User: The target is the serine/threonine-protein kinase RsbW from Micromonosporaceae.

Target sequence: MDEAEVIEVQVPVDPAYLAVLRTAAAGLATRLRFTLGEIEDLRIAVDEAAAMLIAGGGKGPSGGGIAPGAEMTCRFDVTEADVTVSVSVPGTGRLLGTDTIPWRVLNALTGTVSTRESESSTTITLVKNRTDGND

Starting minibinder: SAEERERERQRLLRQMARADERMDRLMARIRAKGGNASEEERARLFGMTAEMIRLYARLKRVDD

Co-folded model of the target and the binder:
Amino acid sequence: MDEAEVIEVQVPVDPAYLAVLRTAAAGLATRLRFTLGEIEDLRIAVDEAAAMLIAGGGKGPSGGGIAPGAEMTCRFDVTEADVTVSVSVPGTGRLLGTDTIPWRVLNALTGTVSTRESESSTTITLVKNRTDGND
Amino acid sequence: SAEERERERQRLLRQMARADERMDRLMARIRAKGGNASEEERARLFGMTAEMIRLYARLKRVDD
């Protein structure tokens, strides 16, 4: 039984489109009744993950090691207790190491961050647990 | 034409940037009030998401 709702967004691999991903994260978290702090955490985490993938192509946002016209996919898998976010780019180079500031930010915001690098894609996956701060 | 498509692309990108800024401002206001979004504020946040999705859908058609 698939308990997860899936939402997927594709945008060009270009910093100008990060607002789409941030907004999608904010809207989803709002619908899920996340607190404002949780909404902001998810927005920041998506933004950092996407930025790391863009930069991982070598040259950063100006179109380094990722082909022009390539698209980034941001997938949200939603359950009652958490949101799993997977951000992927095709055929990228290396991600920044796990002792870097962006990586530490992601880990602090979500508590669970992993990467997968293959010949065809590079994916950052993070899980945001919802703390029941019911008031 | 290519020139008309580029102008519309830039117009849509500016609209998307403004929508993003409006969302940032709304979230900042909610934070200043203690971080508890009202149902009206939640509806506004969700509406801004829908606005962004519509703008992006239009942009994708331009980039076709």
């Amino acid at each position: 039984m698939d308990e997860a709702e899936v939402i997927e967004v594709q945008v060009p691999v270009d910093p100008a489109y990060l607002a789409v991903l941030r907004t999608a994260a904010a809207g989803l978290a709002t619908r899920l009744r996340f607190t404002l702090g949780e909404i902001e955490d998810l927005r920041i985490a998506v933004d950092e993950a996407a930025a790391m993938l863009i930069a991982g192509g070598g040259k950063g946002p100006s179109g380094g090691g990722i082909a022009p016209g390539a698209e980034m996919t941001c997938r949200f898998d939603v359950t009652e207790a958490d949101v799993t976010v997977s951000v992927s780019v095709p055929g990228t180079g290396r991600l920044l190491g796990t002792d870097t500031i962006p990586w530490r930010v992601l880990n602090a915001l979500t508590g669970t961050v992993s990467t997968r690098e293959s010949e065809s894609s590079t994916t950052i996956t993070l899980v945001k647990n919802r703390t029941d701060g019911n008031d | 034409s290519a020139e008309e498509r580029e102008r519309e692309r830039q117009r849509l990108l500016r609209q998307m940037a403004r929508a993003d800024e409006r969302m940032d401002r709304l979230m900042a206001r909610i934070r200043a009030k203690g971080g508890n979004a009202s149902e009206e504020e939640r509806a506004r946040l969700f509406g801004m998401t829908a606005e962004m999705i519509r703008l992006y859908a239009r942009l994708k058609r331009v980039d076709d």

All structures and binding effects here are computed rather than measured, so they may be mistaken.

What happens with binder Arg9 to Ile and Phe46 to Arg?

Expert: Arg9 grazes target Tyr17, and Phe46 rests against target Arg31. The mutant scores below the starting design. Ile9 makes no lasting contact, while Arg46 meets target Thr30 and Arg31, possibly bringing like charges too close.

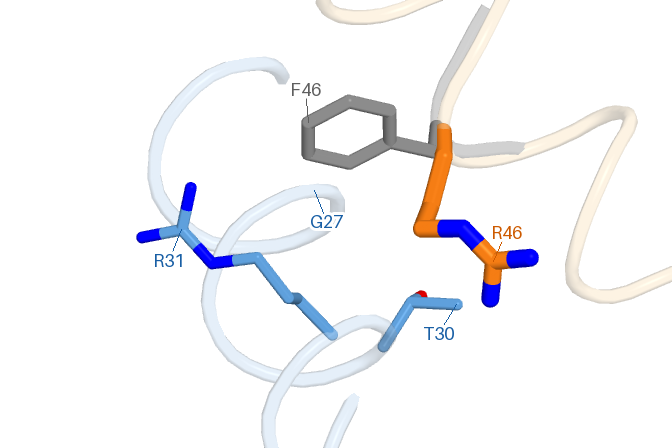
Binder Phe46 to Arg beside target Gly27, Thr30 and Arg31, with the old side chain gray, the new orange and target residues blue. These views use one predicted model apiece and draw its polar contacts as dashes; the text goes by what most predictions agree on, which may be fewer bonds.

User: And Asp20 to Asn with Met27 to Leu?

Expert: Both sit in the binder's first helix. Asp20 touches target Ala19 and forms salt bridges with Arg22 and Arg43, while Met27 nestles among target Leu36, Ile39, Glu40 and Arg43. The pair is predicted to impair binding severely, leaving no reliable placement on the target. Losing the negative charge could be responsible, as could the branched leucine.

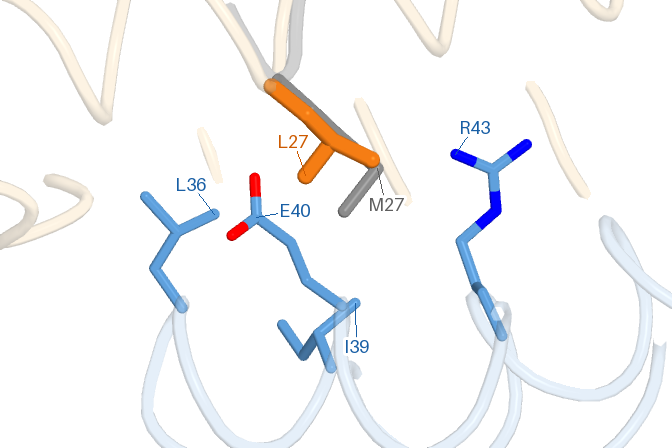
Binder Met27 to Leu among target Leu36, Ile39, Glu40 and Arg43.

User: What about Met48 to Pro and Met52 to Ile, in the second helix?

Expert: Met48 brushes target Thr23, and Met52 covers target Ala19, Val20 and Thr23. This mutant comes out behind the starting design in the prediction. Ile52 misses Ala19, and binder Thr49 loses its hold on target Gly27, perhaps because proline distorts the helix.

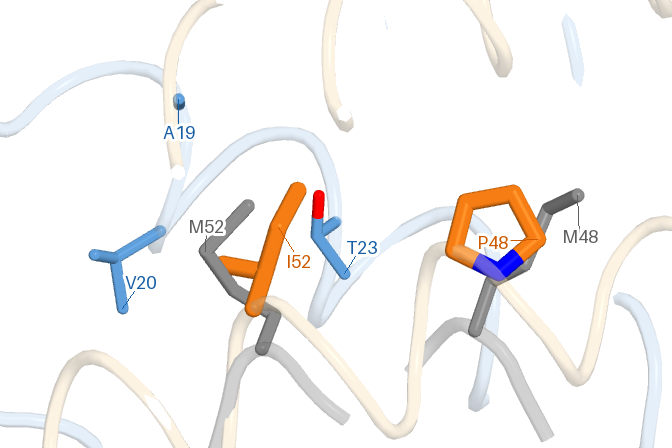
Binder Met52 to Ile and Met48 to Pro near target Ala19, Val20 and Thr23.

User: Asp20 to Tyr with Arg42 to Ser?

Expert: Asp20 pairs with target Arg22 and Arg43, while Arg42 lies on target Thr30, near the like-charged Arg33. The change is computed to be highly unfavorable, and the binder's position becomes uncertain. Suspicion again falls on removing the acid, though neither replacement is isolated.

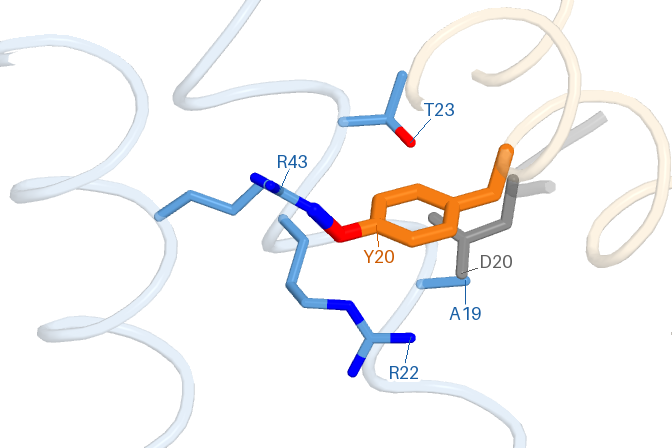
Binder Asp20 to Tyr beside target Ala19, Arg22, Thr23 and Arg43.

User: Leu13 to Ala with Met52 to Leu?

Expert: Leu13 leans on target Tyr17, and Met52 on target Ala19, Val20 and Thr23. The mutant greatly underperforms the starting design in silico. No dependable complex emerges, possibly because alanine offers too little hydrophobic surface.

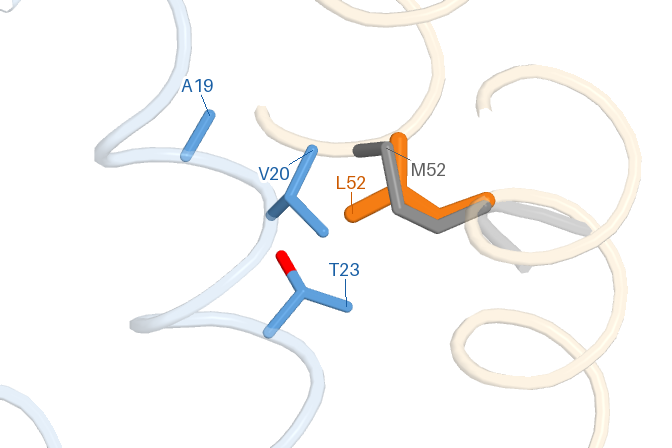
Binder Met52 to Leu against target Ala19, Val20 and Thr23.

User: How about Asp20 to Glu and Thr49 to Val?

Expert: Asp20 bridges target Arg22 and Arg43, and Thr49 hydrogen-bonds to the backbone of target Thr23 and Gly27. The pair is predicted to improve binding, and this mutant becomes the working design. Glu20 keeps both salt bridges, while Val49 covers the same residues without hydrogen bonds. Either the longer acid or the less polar valine may fit better.

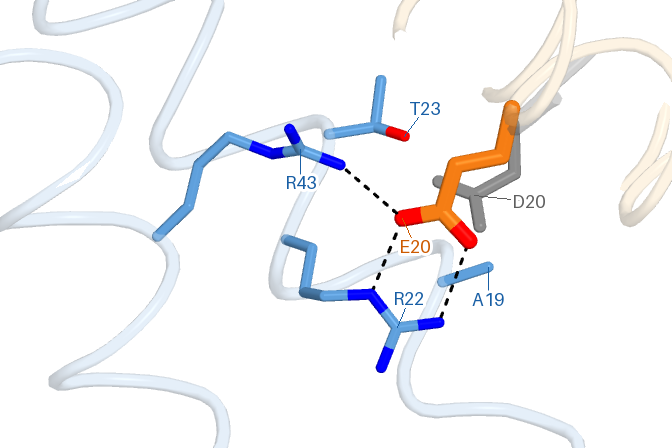
Binder Asp20 to Glu beside target Ala19, Arg22, Thr23 and Arg43.

User: Binder Asp24 to Arg and Arg31 to Ile?

Expert: Asp24 pairs with target Arg43. Binder Arg31 pairs with target Glu40 and touches Leu36. The mutant scores far below the working design and cannot be placed with confidence. Arg24 probably repels Arg43, and isoleucine cannot form a salt bridge.

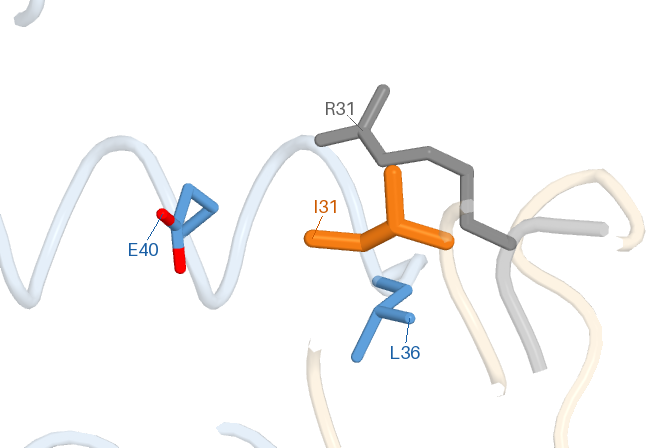
Binder Arg31 to Ile near target Leu36 and Glu40.

User: Ile30 to Val with Glu39 to Asp?

Expert: Ile30 contacts target Leu36, and Glu39 forms a salt bridge with target Arg33. Shortening both is computed to be strongly unfavorable. Both interactions survive, although binder Arg31 leaves target Leu36 and binder Met52 leaves target Val20. These shifts hardly explain so large a drop.

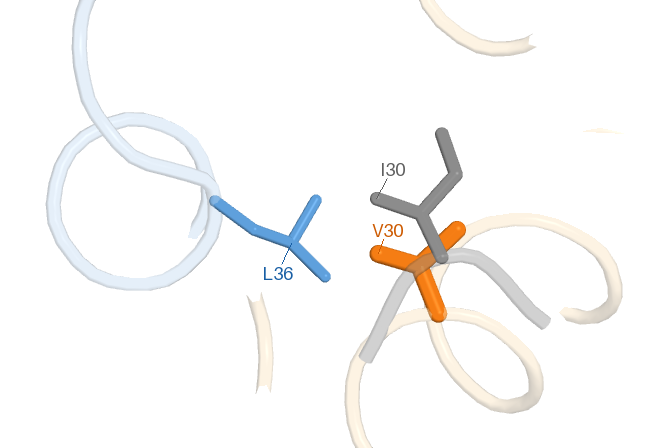
Binder Ile30 to Val beside target Leu36.

User: What do Leu13 to Tyr and Tyr56 to Glu do?

Expert: Leu13 touches target Ala16 and Tyr17. Tyr56 lies against target Val11, Pro12, Tyr17 and Val20 and hydrogen-bonds to the Gln10 backbone. The mutant comes out far behind in the prediction, with no trustworthy arrangement. A charged glutamate likely suits that hydrophobic patch poorly, though Tyr13 may contribute.

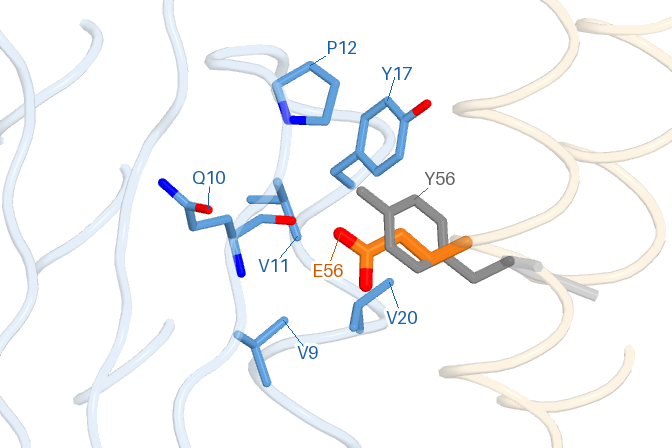
Binder Tyr56 to Glu near target Val9, Gln10, Val11, Pro12, Tyr17 and Val20.

User: Binder Arg31 to Met and Arg42 to Lys?

Expert: Binder Arg31 engages target Leu36 and Glu40. Arg42 touches target Thr30 and Arg33, hydrogen-bonding to the Thr30 backbone. These replacements are predicted to impair binding sharply. The new contacts are too uncertain to read, but losing the Glu40 salt bridge is again a plausible cause.

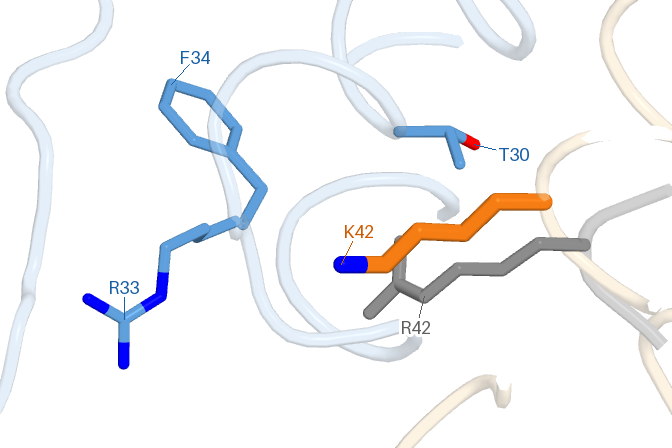
Binder Arg42 to Lys beside target Thr30, Arg33 and Phe34.

User: Ala37 to Leu with Arg42 to Tyr?

Expert: Ala37, in the binder's loop, has no stable contact, and Arg42 sits against target Thr30 and Arg33. The mutant outperforms the working design in silico, so both replacements carry forward. Leu37 reaches target Leu36, while Tyr42 keeps the packing and hydrogen-bonds to the backbone of target Arg33 and Phe34. Added hydrophobic contact and relief of charge repulsion may both help.

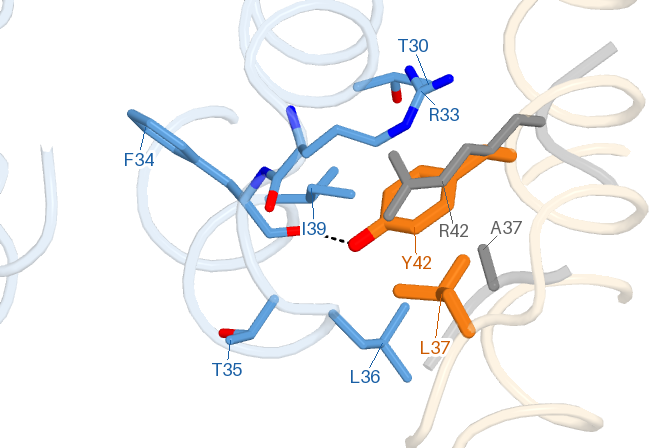
Binder Arg42 to Tyr and Ala37 to Leu near target Thr30, Arg33, Phe34 and Leu36.

User: And Met52 to Leu with Tyr56 to Phe?

Expert: Met52 now touches target Thr23, while Tyr56 contacts target Val11, Tyr17, Val20 and the Gln10 backbone. The mutant scores about level with the working design, which stays. Leu52 keeps Thr23, and Phe56, lacking the hydrogen bond, shifts onto target Ala19, Val20 and Thr23. A new salt bridge from binder Lys60 to target Glu71 may compensate.

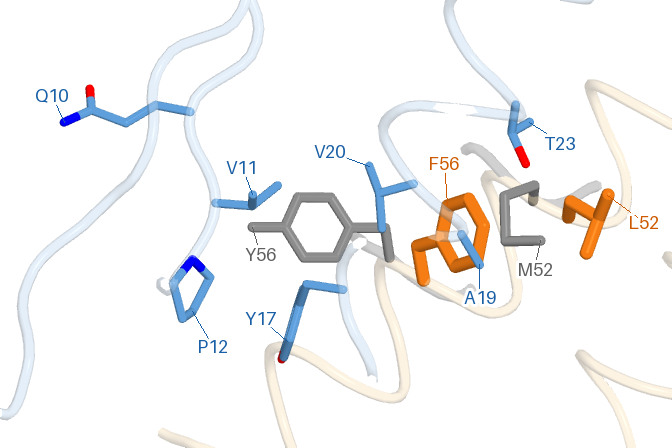
Binder Tyr56 to Phe and Met52 to Leu near target Gln10, Val11, Tyr17, Ala19, Val20 and Thr23.

User: Tyr42 to Glu with Met52 to Tyr?

Expert: Tyr42 engages target Thr30, Arg33 and Phe34, and Met52 meets target Thr23. This pair is computed to be very unfavorable. Glu42 retains only Thr30. Tyr52 gains target Ala19 and Val20, but binder Met27 loses target Ile39 and Glu40. The missing Tyr42 hydrogen bonds or the bulk of Tyr52 could be to blame.

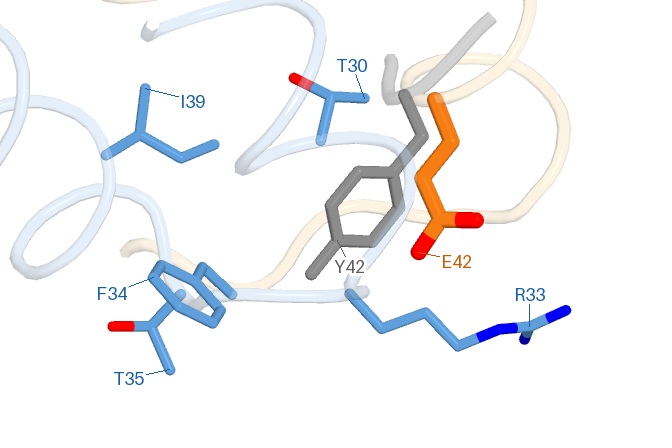
Binder Tyr42 to Glu near target Thr30, Arg33, Phe34, Thr35 and Ile39.

User: What about Asp24 to Leu and Tyr56 to Phe?

Expert: Asp24 pairs with target Arg43, and Tyr56 hydrogen-bonds to target Gln10. Predicted binding is essentially unchanged, and neither replacement is kept. Leu24 only skims Arg43, while Phe56 stays on target Val11, Tyr17 and Val20, suggesting that both polar interactions are dispensable.

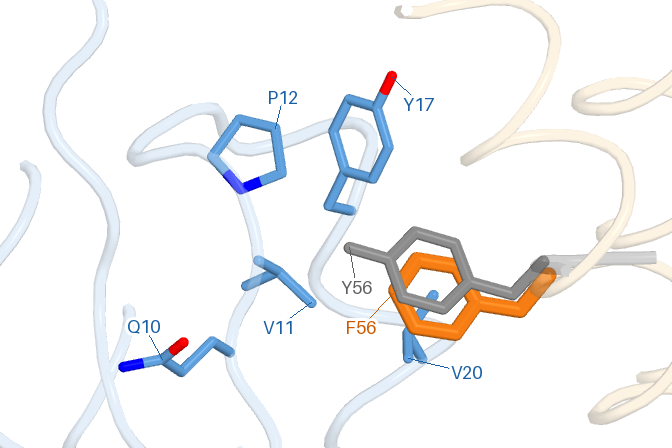
Binder Tyr56 to Phe among target Gln10, Val11, Pro12, Tyr17 and Val20.

User: Leu13 to Tyr with Asp24 to Lys?

Expert: Leu13 rests on target Ala16 and Tyr17, and Asp24 pairs with target Arg43. The mutant underperforms the working design in silico. Tyr13 keeps only Ala16, Lys24 scarcely reaches Arg43, and binder Tyr56 loses its hydrogen bond. Charge repulsion or an ill-fitting ring at position 13 may explain it.

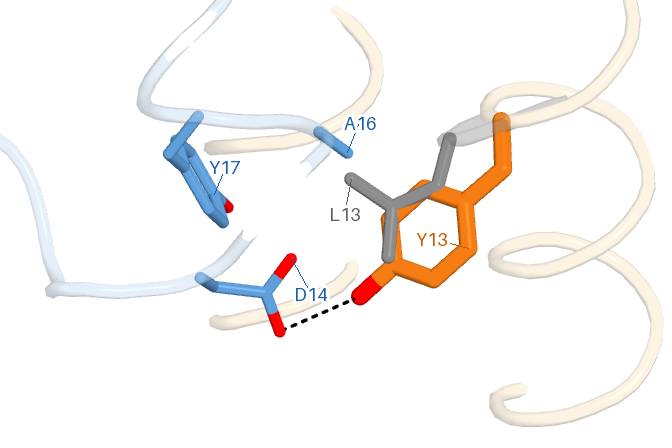
Binder Leu13 to Tyr beside target Asp14, Ala16 and Tyr17.

User: Ile53 to Phe with Tyr56 to Phe?

Expert: Ile53 has no persistent contact, while Tyr56 meets target Gln10, Val11, Tyr17 and Val20. The mutant comes out ahead in the prediction and becomes the working design. Phe53 spreads over target Val9, Val20, Thr23 and Ala24, and Phe56 keeps its packing without the hydrogen bond. Filling that largely nonpolar surface with Phe53 probably helps, since earlier Phe56 mutants score level, though neither replacement appears alone.

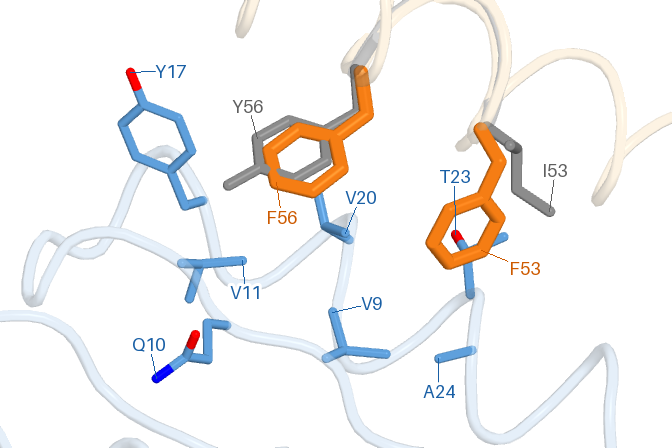
Binder Ile53 to Phe and Tyr56 to Phe near target Val9, Val11, Tyr17, Val20, Thr23 and Ala24.

User: Met52 to Leu with Arg54 to Lys?

Expert: Met52 touches target Ala19 and Thr23, and Arg54 has no regular partner on the target. The pair is computed to be roughly neutral and is not kept. Leu52 holds only Thr23 and Lys54 remains free, so these conservative changes seem tolerated.

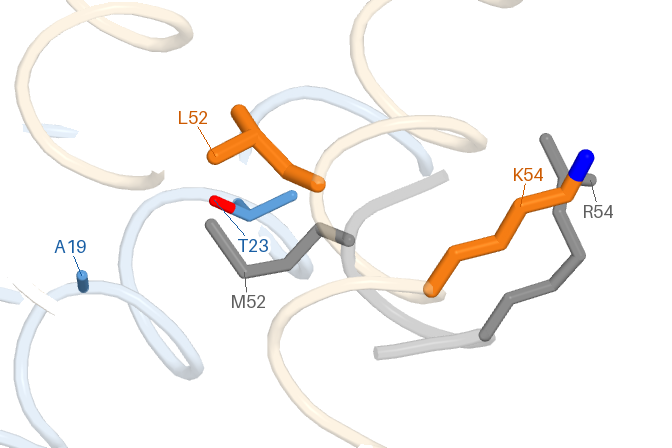
Binder Met52 to Leu and Arg54 to Lys with target Ala19 and Thr23.

User: Which design is best overall, and what does this target want?

Expert: The best carries Asp20 to Glu, Ala37 to Leu, Arg42 to Tyr, Thr49 to Val, Ile53 to Phe and Tyr56 to Phe. It scores far above the start, with a confidently predicted interface.

Final sequence: SAEERERERQRLLRQMARAEERMDRLMARIRAKGGNLSEEEYARLFGMVAEMFRLFARLKRVDD

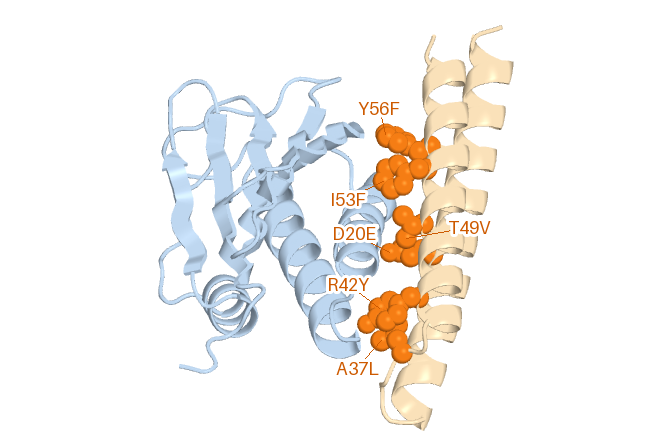
The final complex, with the target pale blue, the binder pale orange and side chains that differ from the start as orange spheres.

Because the replacements come in pairs, preferences at single positions are inferences. On the binder's first helix, the predictions favor an acid at 20 facing target Arg22 and Arg43, and arginine at 31 facing target Glu40. Nonpolar Met27, Ile30 and loop residue Leu37 gather around target Leu36.

On the second helix, they favor Glu39 and Tyr42 against target Arg33, valine at 49 over target Thr23 and Gly27, and methionine or leucine at 52. Aromatic rings at 53 and 56 cover the target patch formed by Val9, Val11, Tyr17 and Val20.

The predictions argue against positive charge at binder positions 24 or 46, glutamate at 42 or 56, and proline within the second helix. They also disfavor removing the charges at 20 and 31, swapping Leu13 for alanine or tyrosine, and shortening Ile30 and Glu39 together.